The binder covers a surface of a HipA N-terminal domain-containing protein from Bacteroidota that is built mostly from loops, together with a short helical stretch and parts of the strands. Aliphatic and aromatic side chains lie there among charged groups and exposed backbone. The binder is a 75-residue miniprotein that meets this surface mainly through its second and third helices. All structures and outcomes described here are computed, and no experiment supports them.

The target sequence is: MMFKNIFYRFLKNEEQEDLYIPESSDTFFALFYKDLIIGKLSVKNGVWEFRYSESFKNQDIVQKIIDFPDTEKIYISDKLWPFFAHRIPGLAQPSVKKIIEEENIDHDNEVDLLKRFGHKSIANPFELTPELG

The starting design, which is the current lead until a variant improves on it, is: MINASEEEIKFLEELLKELKELKEELLKDPSFDLDNFDEIANPGSPAYVIYIILEFVNTAIFFIEQFLRKVKEQQ

In silico complex, binder last:
Amino acid sequence: MMFKNIFYRFLKNEEQEDLYIPESSDTFFALFYKDLIIGKLSVKNGVWEFRYSESFKNQDIVQKIIDFPDTEKIYISDKLWPFFAHRIPGLAQPSVKKIIEEENIDHDNEVDLLKRFGHKSIANPFELTPELG
Amino acid sequence: MINASEEEIKFLEELLKELKELKEELLKDPSFDLDNFDEIANPGSPAYVIYIILEFVNTAIFFIEQFLRKVKEQQ
Repeated sequence: MMFKNIFYRFLKNEEQEDLYIPESSDTFFALFYKDLIIGKLSVKNGVWEFRYSESFKNQDIVQKIIDFPDTEKIYISDKLWPFFAHRIPGLAQPSVKKIIEEENIDHDNEVDLLKRFGHKSIANPFELTPELG
Repeated sequence: MINASEEEIKFLEELLKELKELKEELLKDPSFDLDNFDEIANPGSPAYVIYIILEFVNTAIFFIEQFLRKVKEQQ
């Protein structure tokens, strides 16, 4: 006869596949100019944090980032600052769509997009590297 | 080895001064708010263009300063 628990589990899994639930996103990035760590960017439960490193504060070669004028402040935002967000290319571009499809990237997940596309910027020489935590 | 004439160095120093003045002018513009992420993210907004210009200007300042530092280290 029927296995109601198996049938219910099948329907529940199908509904769960239609409902996207983002993973917990305790994710860390380091921002570099060559060997100099400039600062660290992190996201926890949808809240972004940026802070300058001690190494950055003890040098005068690399100037402050426009978005972060106070080197002693811990910056907190529920939105990604333009300095980082602009590293993500327009998702409608054919070449970007191809990468997203081929690599099964979640185009709605800003953290995953930043990991894939955010390493280099055309507007500054600073490189953003995901950290293994 | 840096190979730059006094005239070329003077030109870069003047350009650096002008770029720093432009950066300050753009940041002081009352219609530009660095905290307005929605406007800066909107390609149809002047804030988007102003932020992009600021980022390129800041980078140009950086490279000119690095070049001039290397010139001073050779002297």

The first trial makes the replacement D38A in helix 2, and the predicted effect is neutral. The aspartate forms a salt bridge with target K79, whereas alanine has no lasting contact with the target. The ion pair appears to add little, perhaps because water competes for both charges. The current lead keeps D38.

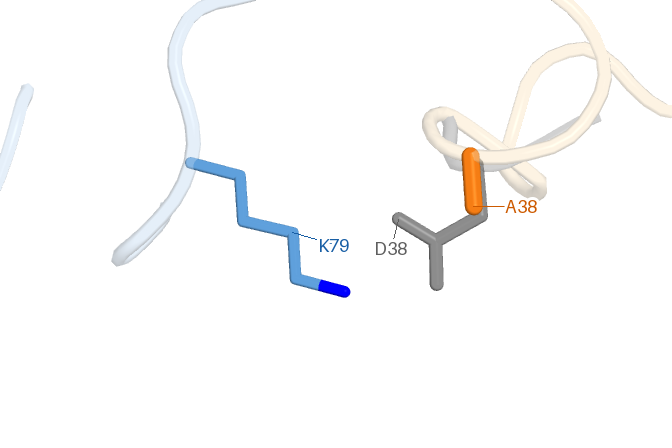
D38A beside target K79, with the old side chain in gray, the new one in orange and target residues in blue, as in all the close-ups. Throughout, dashed lines are the polar contacts of just the one model drawn; the description keeps to bonds found in a majority of the models.

F37K in helix 2 and T59F in helix 3, tried together, are disfavored by the calculation. Binder F37 rests against target K79, L80, W81 and P82; lysine loses L80 and brings a positive charge near K79. Binder T59 hydrogen-bonds to the backbone of target A123 and touches N124, while phenylalanine lies against N124 and P125 but cannot make that bond. Either change could be responsible, and neither is kept.

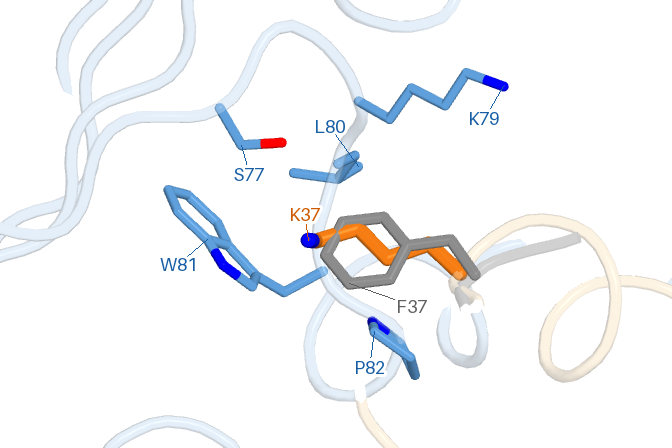
F37K with target S77, K79, L80, W81 and P82.

The next trial pairs L54V with N58G in helix 3, and the predicted effect is negative. Valine sits more closely against target I66 than the leucine, which only grazes it, but glycine gives up the asparagine's contact with that same residue. Glycine and valine are also poorer helix formers than the residues they replace. Lost contact and a less stable helix are both plausible causes, and the pair is dropped.

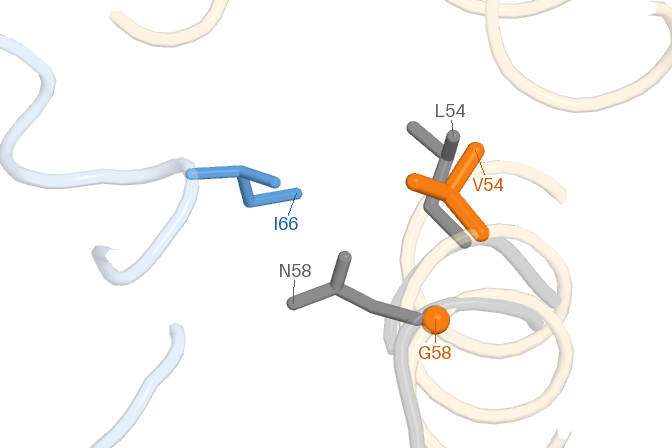
N58G and L54V near target I66, with the old binder laid onto the new pose.

With L34G, in a binder loop, the calculation shows no appreciable change. The leucine's contact with target I66 disappears, while binder D35 gains a salt bridge with target K73 and binder F37 reaches target S77. These gains may offset the loss. The current lead retains L34.

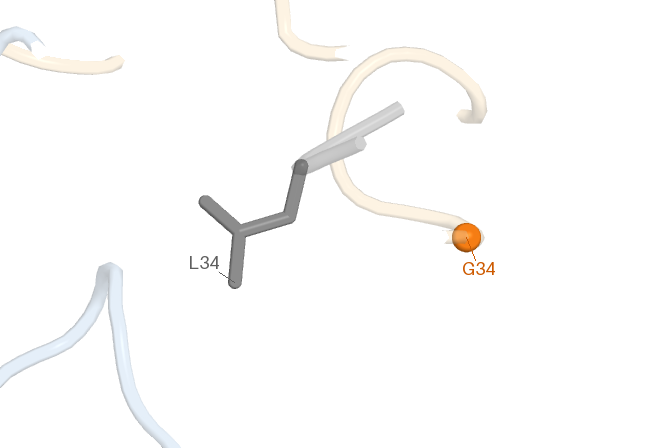
L34G, with the old binder laid onto the new pose and no target residue close enough to be drawn.

T59I on its own is disfavored by the calculation. Isoleucine touches target N124 and P125 but lacks the hydroxyl that bonds to the A123 backbone. Binder F56 also loses target I122 and binder F63 loses P125, although binder K23 gains a hydrogen bond to target Q63. As with phenylalanine earlier, a larger nonpolar group seems a poor exchange for a small polar one that meets the backbone. T59 stays.

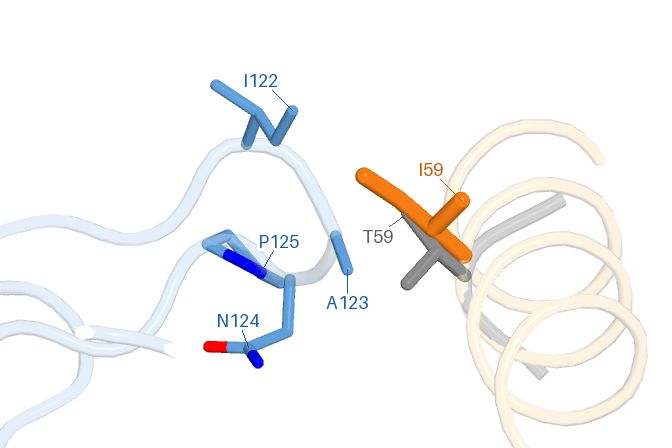
T59I with target I122, A123, N124 and P125, the old binder laid onto the new pose.

For I40G in helix 2, the predicted effect is strongly negative. The isoleucine lies against target P82, and with glycine the binder can no longer be placed reliably on the target, so no new contacts can be described. The side chain probably both covers the proline and helps hold this part of the binder in shape. It is retained.

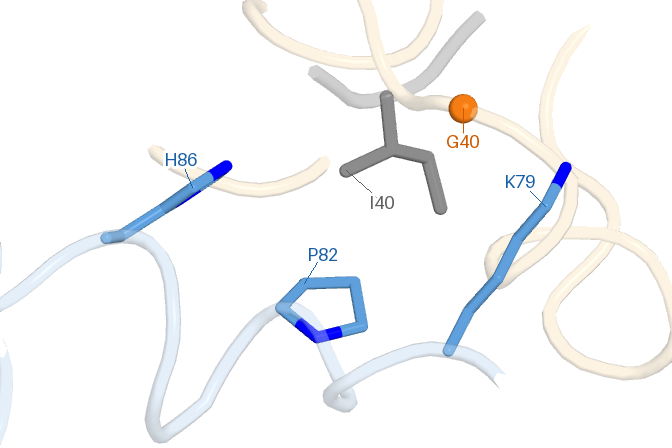
I40G near target K79, P82 and H86, with the variant laid onto the earlier design's pose.

Q66V, toward the end of helix 3, is neither favored nor disfavored. Glutamine hydrogen-bonds to the backbone of target I61, whereas valine only brushes that residue. The bond appears dispensable in this design, and the current lead is unchanged.

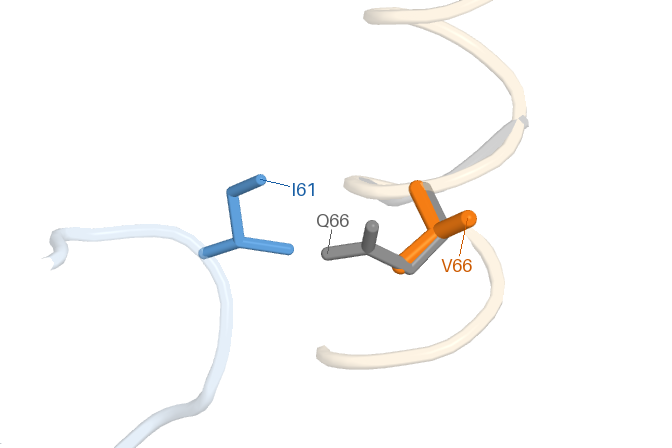
Q66V beside target I61, with the old binder laid onto the new pose.

The replacement L27M in helix 1 also has a neutral predicted effect. The longer, more flexible methionine makes full contact with target I66, which leucine hardly reaches. Binder L34, Y51 and N58 already touch I66, so further coverage may be worth little. L27 remains.

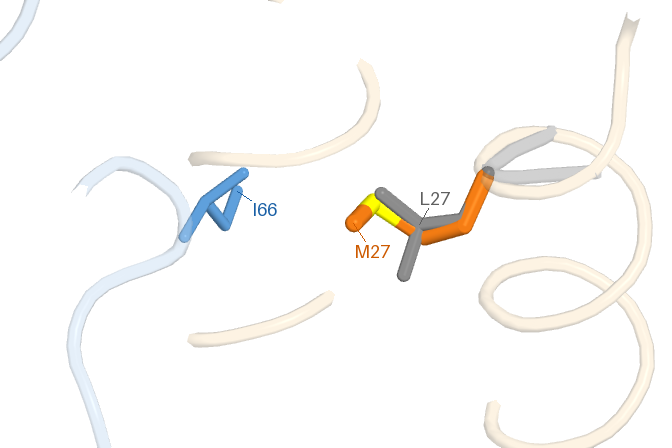
L27M beside target I66, with the old binder laid onto the new pose.

The calculation disfavors F62Y in helix 3. Phenylalanine sits among target Y33, I61, V62 and P125, a largely hydrophobic group. Tyrosine adds a hydrogen bond to Y33 and keeps I61 and V62, but loses P125. Accommodating the hydroxyl probably moves the ring to a less suitable position, and the new bond does not make up for it. The replacement is discarded.

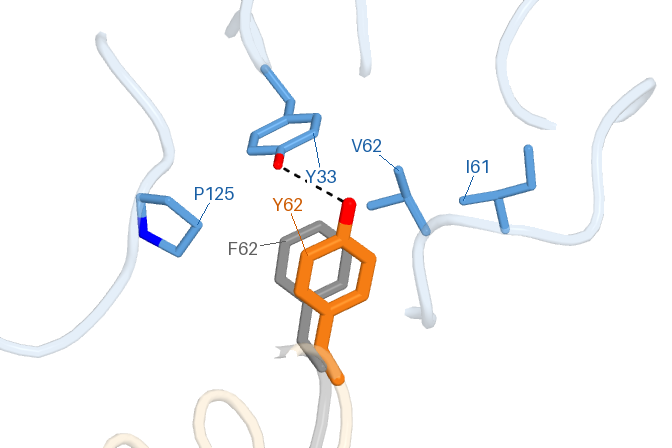
F62Y among target Y33, I61, V62 and P125.

I9V in helix 1 makes no real difference to the prediction. Neither side chain has a persistent contact with the target, and removing a methyl group away from the interface would be expected to matter little. I9 is left in place.

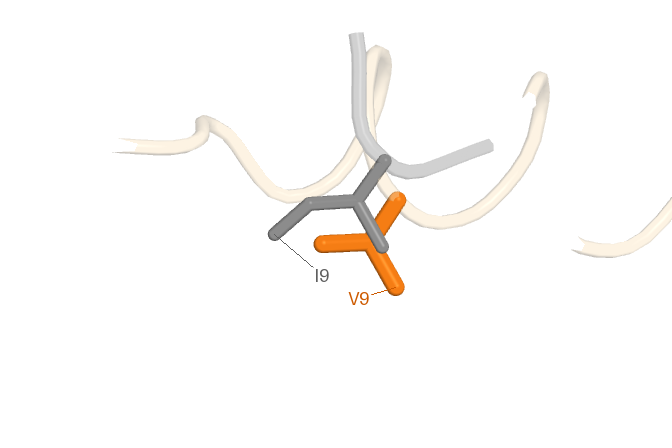
I9V, with no target residue close enough to be drawn.

The next trial, F62L, is favored by the calculation. Leucine keeps the contacts with target Y33, I61, V62 and P125 and also reaches F126. Elsewhere, binder L54 settles against target I66, and binder Q66 both touches and hydrogen-bonds to Y33. A smaller, branched side chain apparently fits this hollow better than either aromatic ring, perhaps letting the helix seat more closely. The variant becomes the current lead.

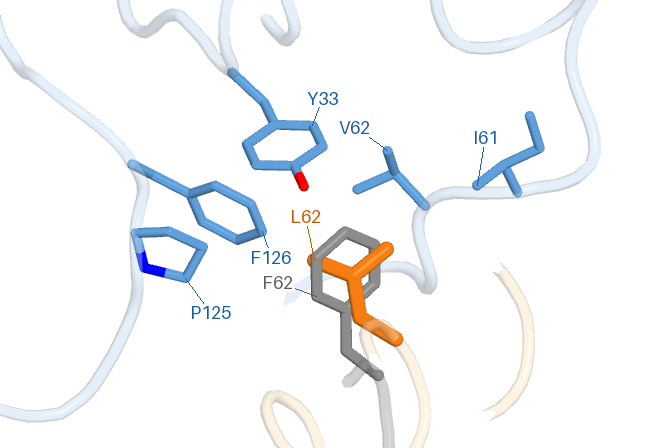
F62L among target Y33, I61, V62, P125 and F126.

For F37D, the predicted effect is large and negative. Of the patch formed by target K79, L80, W81 and P82, aspartate retains only a glancing contact with P82, and a new contact between binder I52 and target H86 does not compensate. No salt bridge forms with K79. Together with the lysine variant, this suggests that the patch needs a broad nonpolar side chain. F37 is kept.

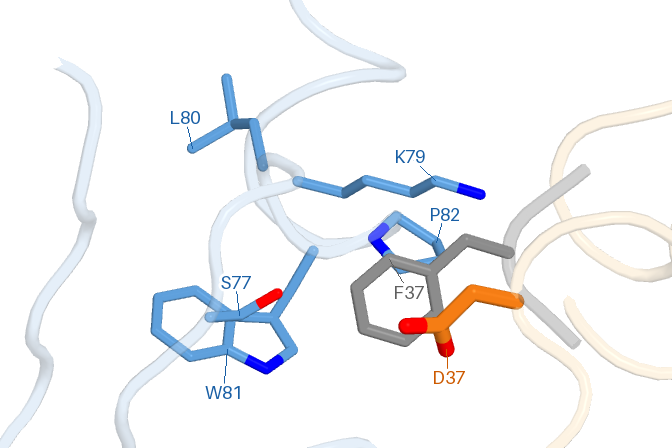
F37D with target S77, K79, L80, W81 and P82.

E65D in helix 3 leaves the prediction essentially level. Glutamate hydrogen-bonds to target Q63, while aspartate, shorter by a methylene group, makes no stable contact. This bond too seems to contribute little, and the current lead keeps E65.

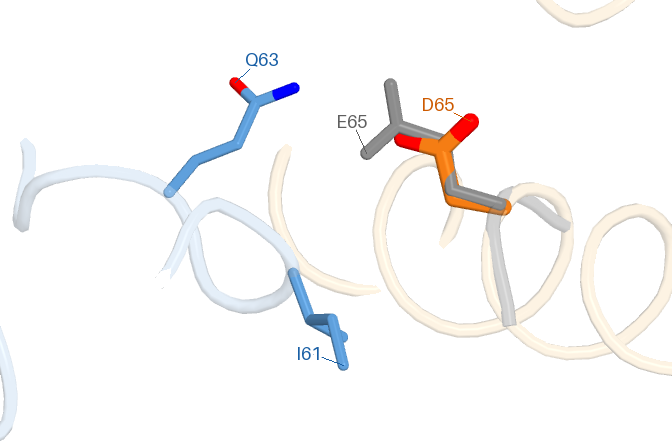
E65D near target I61 and Q63.

Y51E and L54H, made together in helix 3, are strongly disfavored by the calculation. Binder Y51 spans target I66, D67, P82 and H86 and hydrogen-bonds to D67 and the F83 backbone, while binder L54 rests against I66. The variant has no dependable modelled position on the target. Replacing the ring with a negative charge near D67 is a likely cause, but the polar histidine beside I66 may also contribute, and the trial cannot separate them. Both original residues stay.

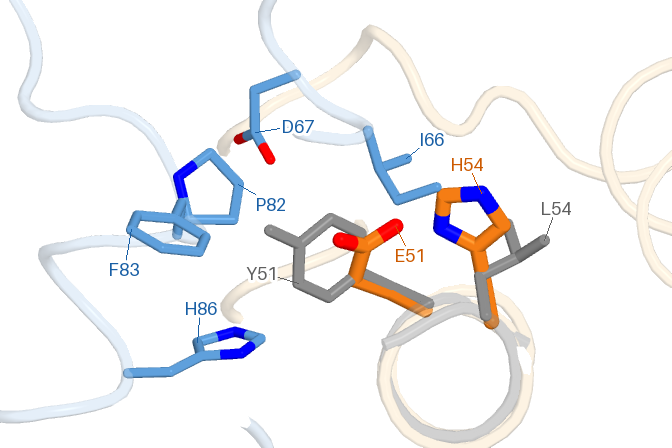
Y51E and L54H near target I66, D67, P82, F83 and H86, with the variant laid onto the earlier design's pose.

For A41M in helix 2, the predicted effect is positive. Alanine scarcely reaches target H86, whereas methionine extends across P82, A85 and H86, and binder I52 also comes against H86. The flexible nonpolar chain seems to fill space along the target's helix that alanine leaves empty. M41 joins L62 in the current lead.

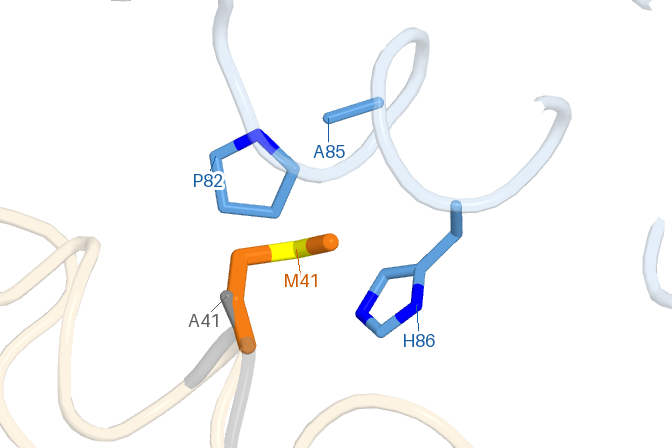
A41M against target P82, A85 and H86.

The combination of M41H and N58D is disfavored. Histidine keeps A85 but loses target P82 and H86. In the current lead, binder N58 hydrogen-bonds to the backbone of target K64; aspartate still touches I66 but loses that bond, plausibly because it lacks the amide's donor group. Binder I61 also loses target Q63, though binder Y51 gains contact with target F83 and binder R69 bonds to the backbone of target D60. The cost cannot be assigned to either replacement, and neither is carried forward.

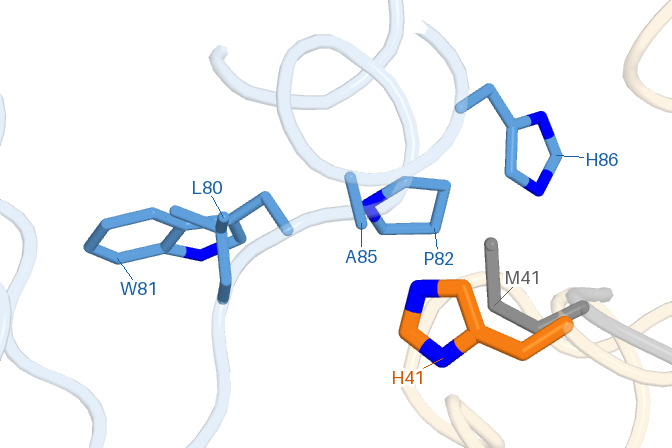
M41H with target L80, W81, P82, A85 and H86.

L34I in the loop and E65N in helix 3 are together favored by the calculation. Isoleucine keeps the contact with target I66 and adds D67. Asparagine exchanges the glutamate's hydrogen bond to target Q63 for one to the backbone of target I61, and also lies against that residue. Its amide can donate a hydrogen bond, which the similarly sized aspartate tried earlier cannot. Since neither replacement is tested alone, the gain belongs to the pair, and both are adopted.

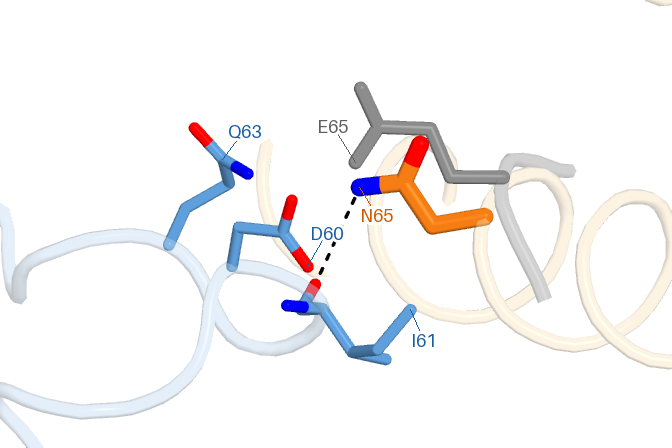
E65N with target D60, I61 and Q63.

The best design overall thus carries L34I, A41M, F62L and E65N. The calculation favors it by a wide margin over the starting design and models its interface with confidence.

Its sequence is: MINASEEEIKFLEELLKELKELKEELLKDPSFDIDNFDEIMNPGSPAYVIYIILEFVNTAILFINQFLRKVKEQQ

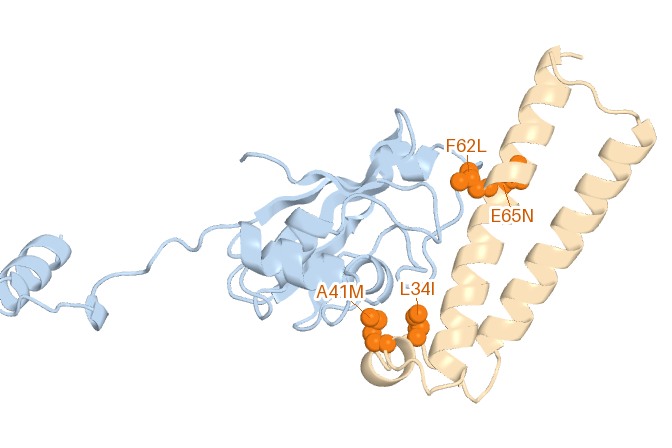
The whole final complex, with the target in pale blue, the binder in pale orange and the side chains that differ from the start as orange spheres.

For this target, the predictions favor close nonpolar coverage of two regions. The first runs from target K79 to H86 and centers on P82. It is best served by a broad hydrophobic side chain at binder position 37, a substantial aliphatic one at 40 and a long, flexible one at 41. Binder Y51 and L54 connect this region to target I66 and are best retained, although their separate contributions are unresolved. The second region is the hollow formed by target Y33, I61, V62, P125 and F126, where leucine at binder position 62 is preferred to either aromatic residue tried.

Among polar contacts, the predictions favor threonine at binder position 59, bonded to the backbone of target A123. The favored design also has asparagines at 58 and 65, bonded to the backbone of target K64 and I61, and isoleucine at 34, though the evidence for these comes from paired replacements. The salt bridge of binder D38 and the starting hydrogen bonds of binder E65 and Q66 can each be lost at little predicted cost. The changes to avoid are a charge at position 37, glycine at 40, a larger nonpolar residue at 59, tyrosine at 62, and charged or polar residues introduced together at 51 and 54.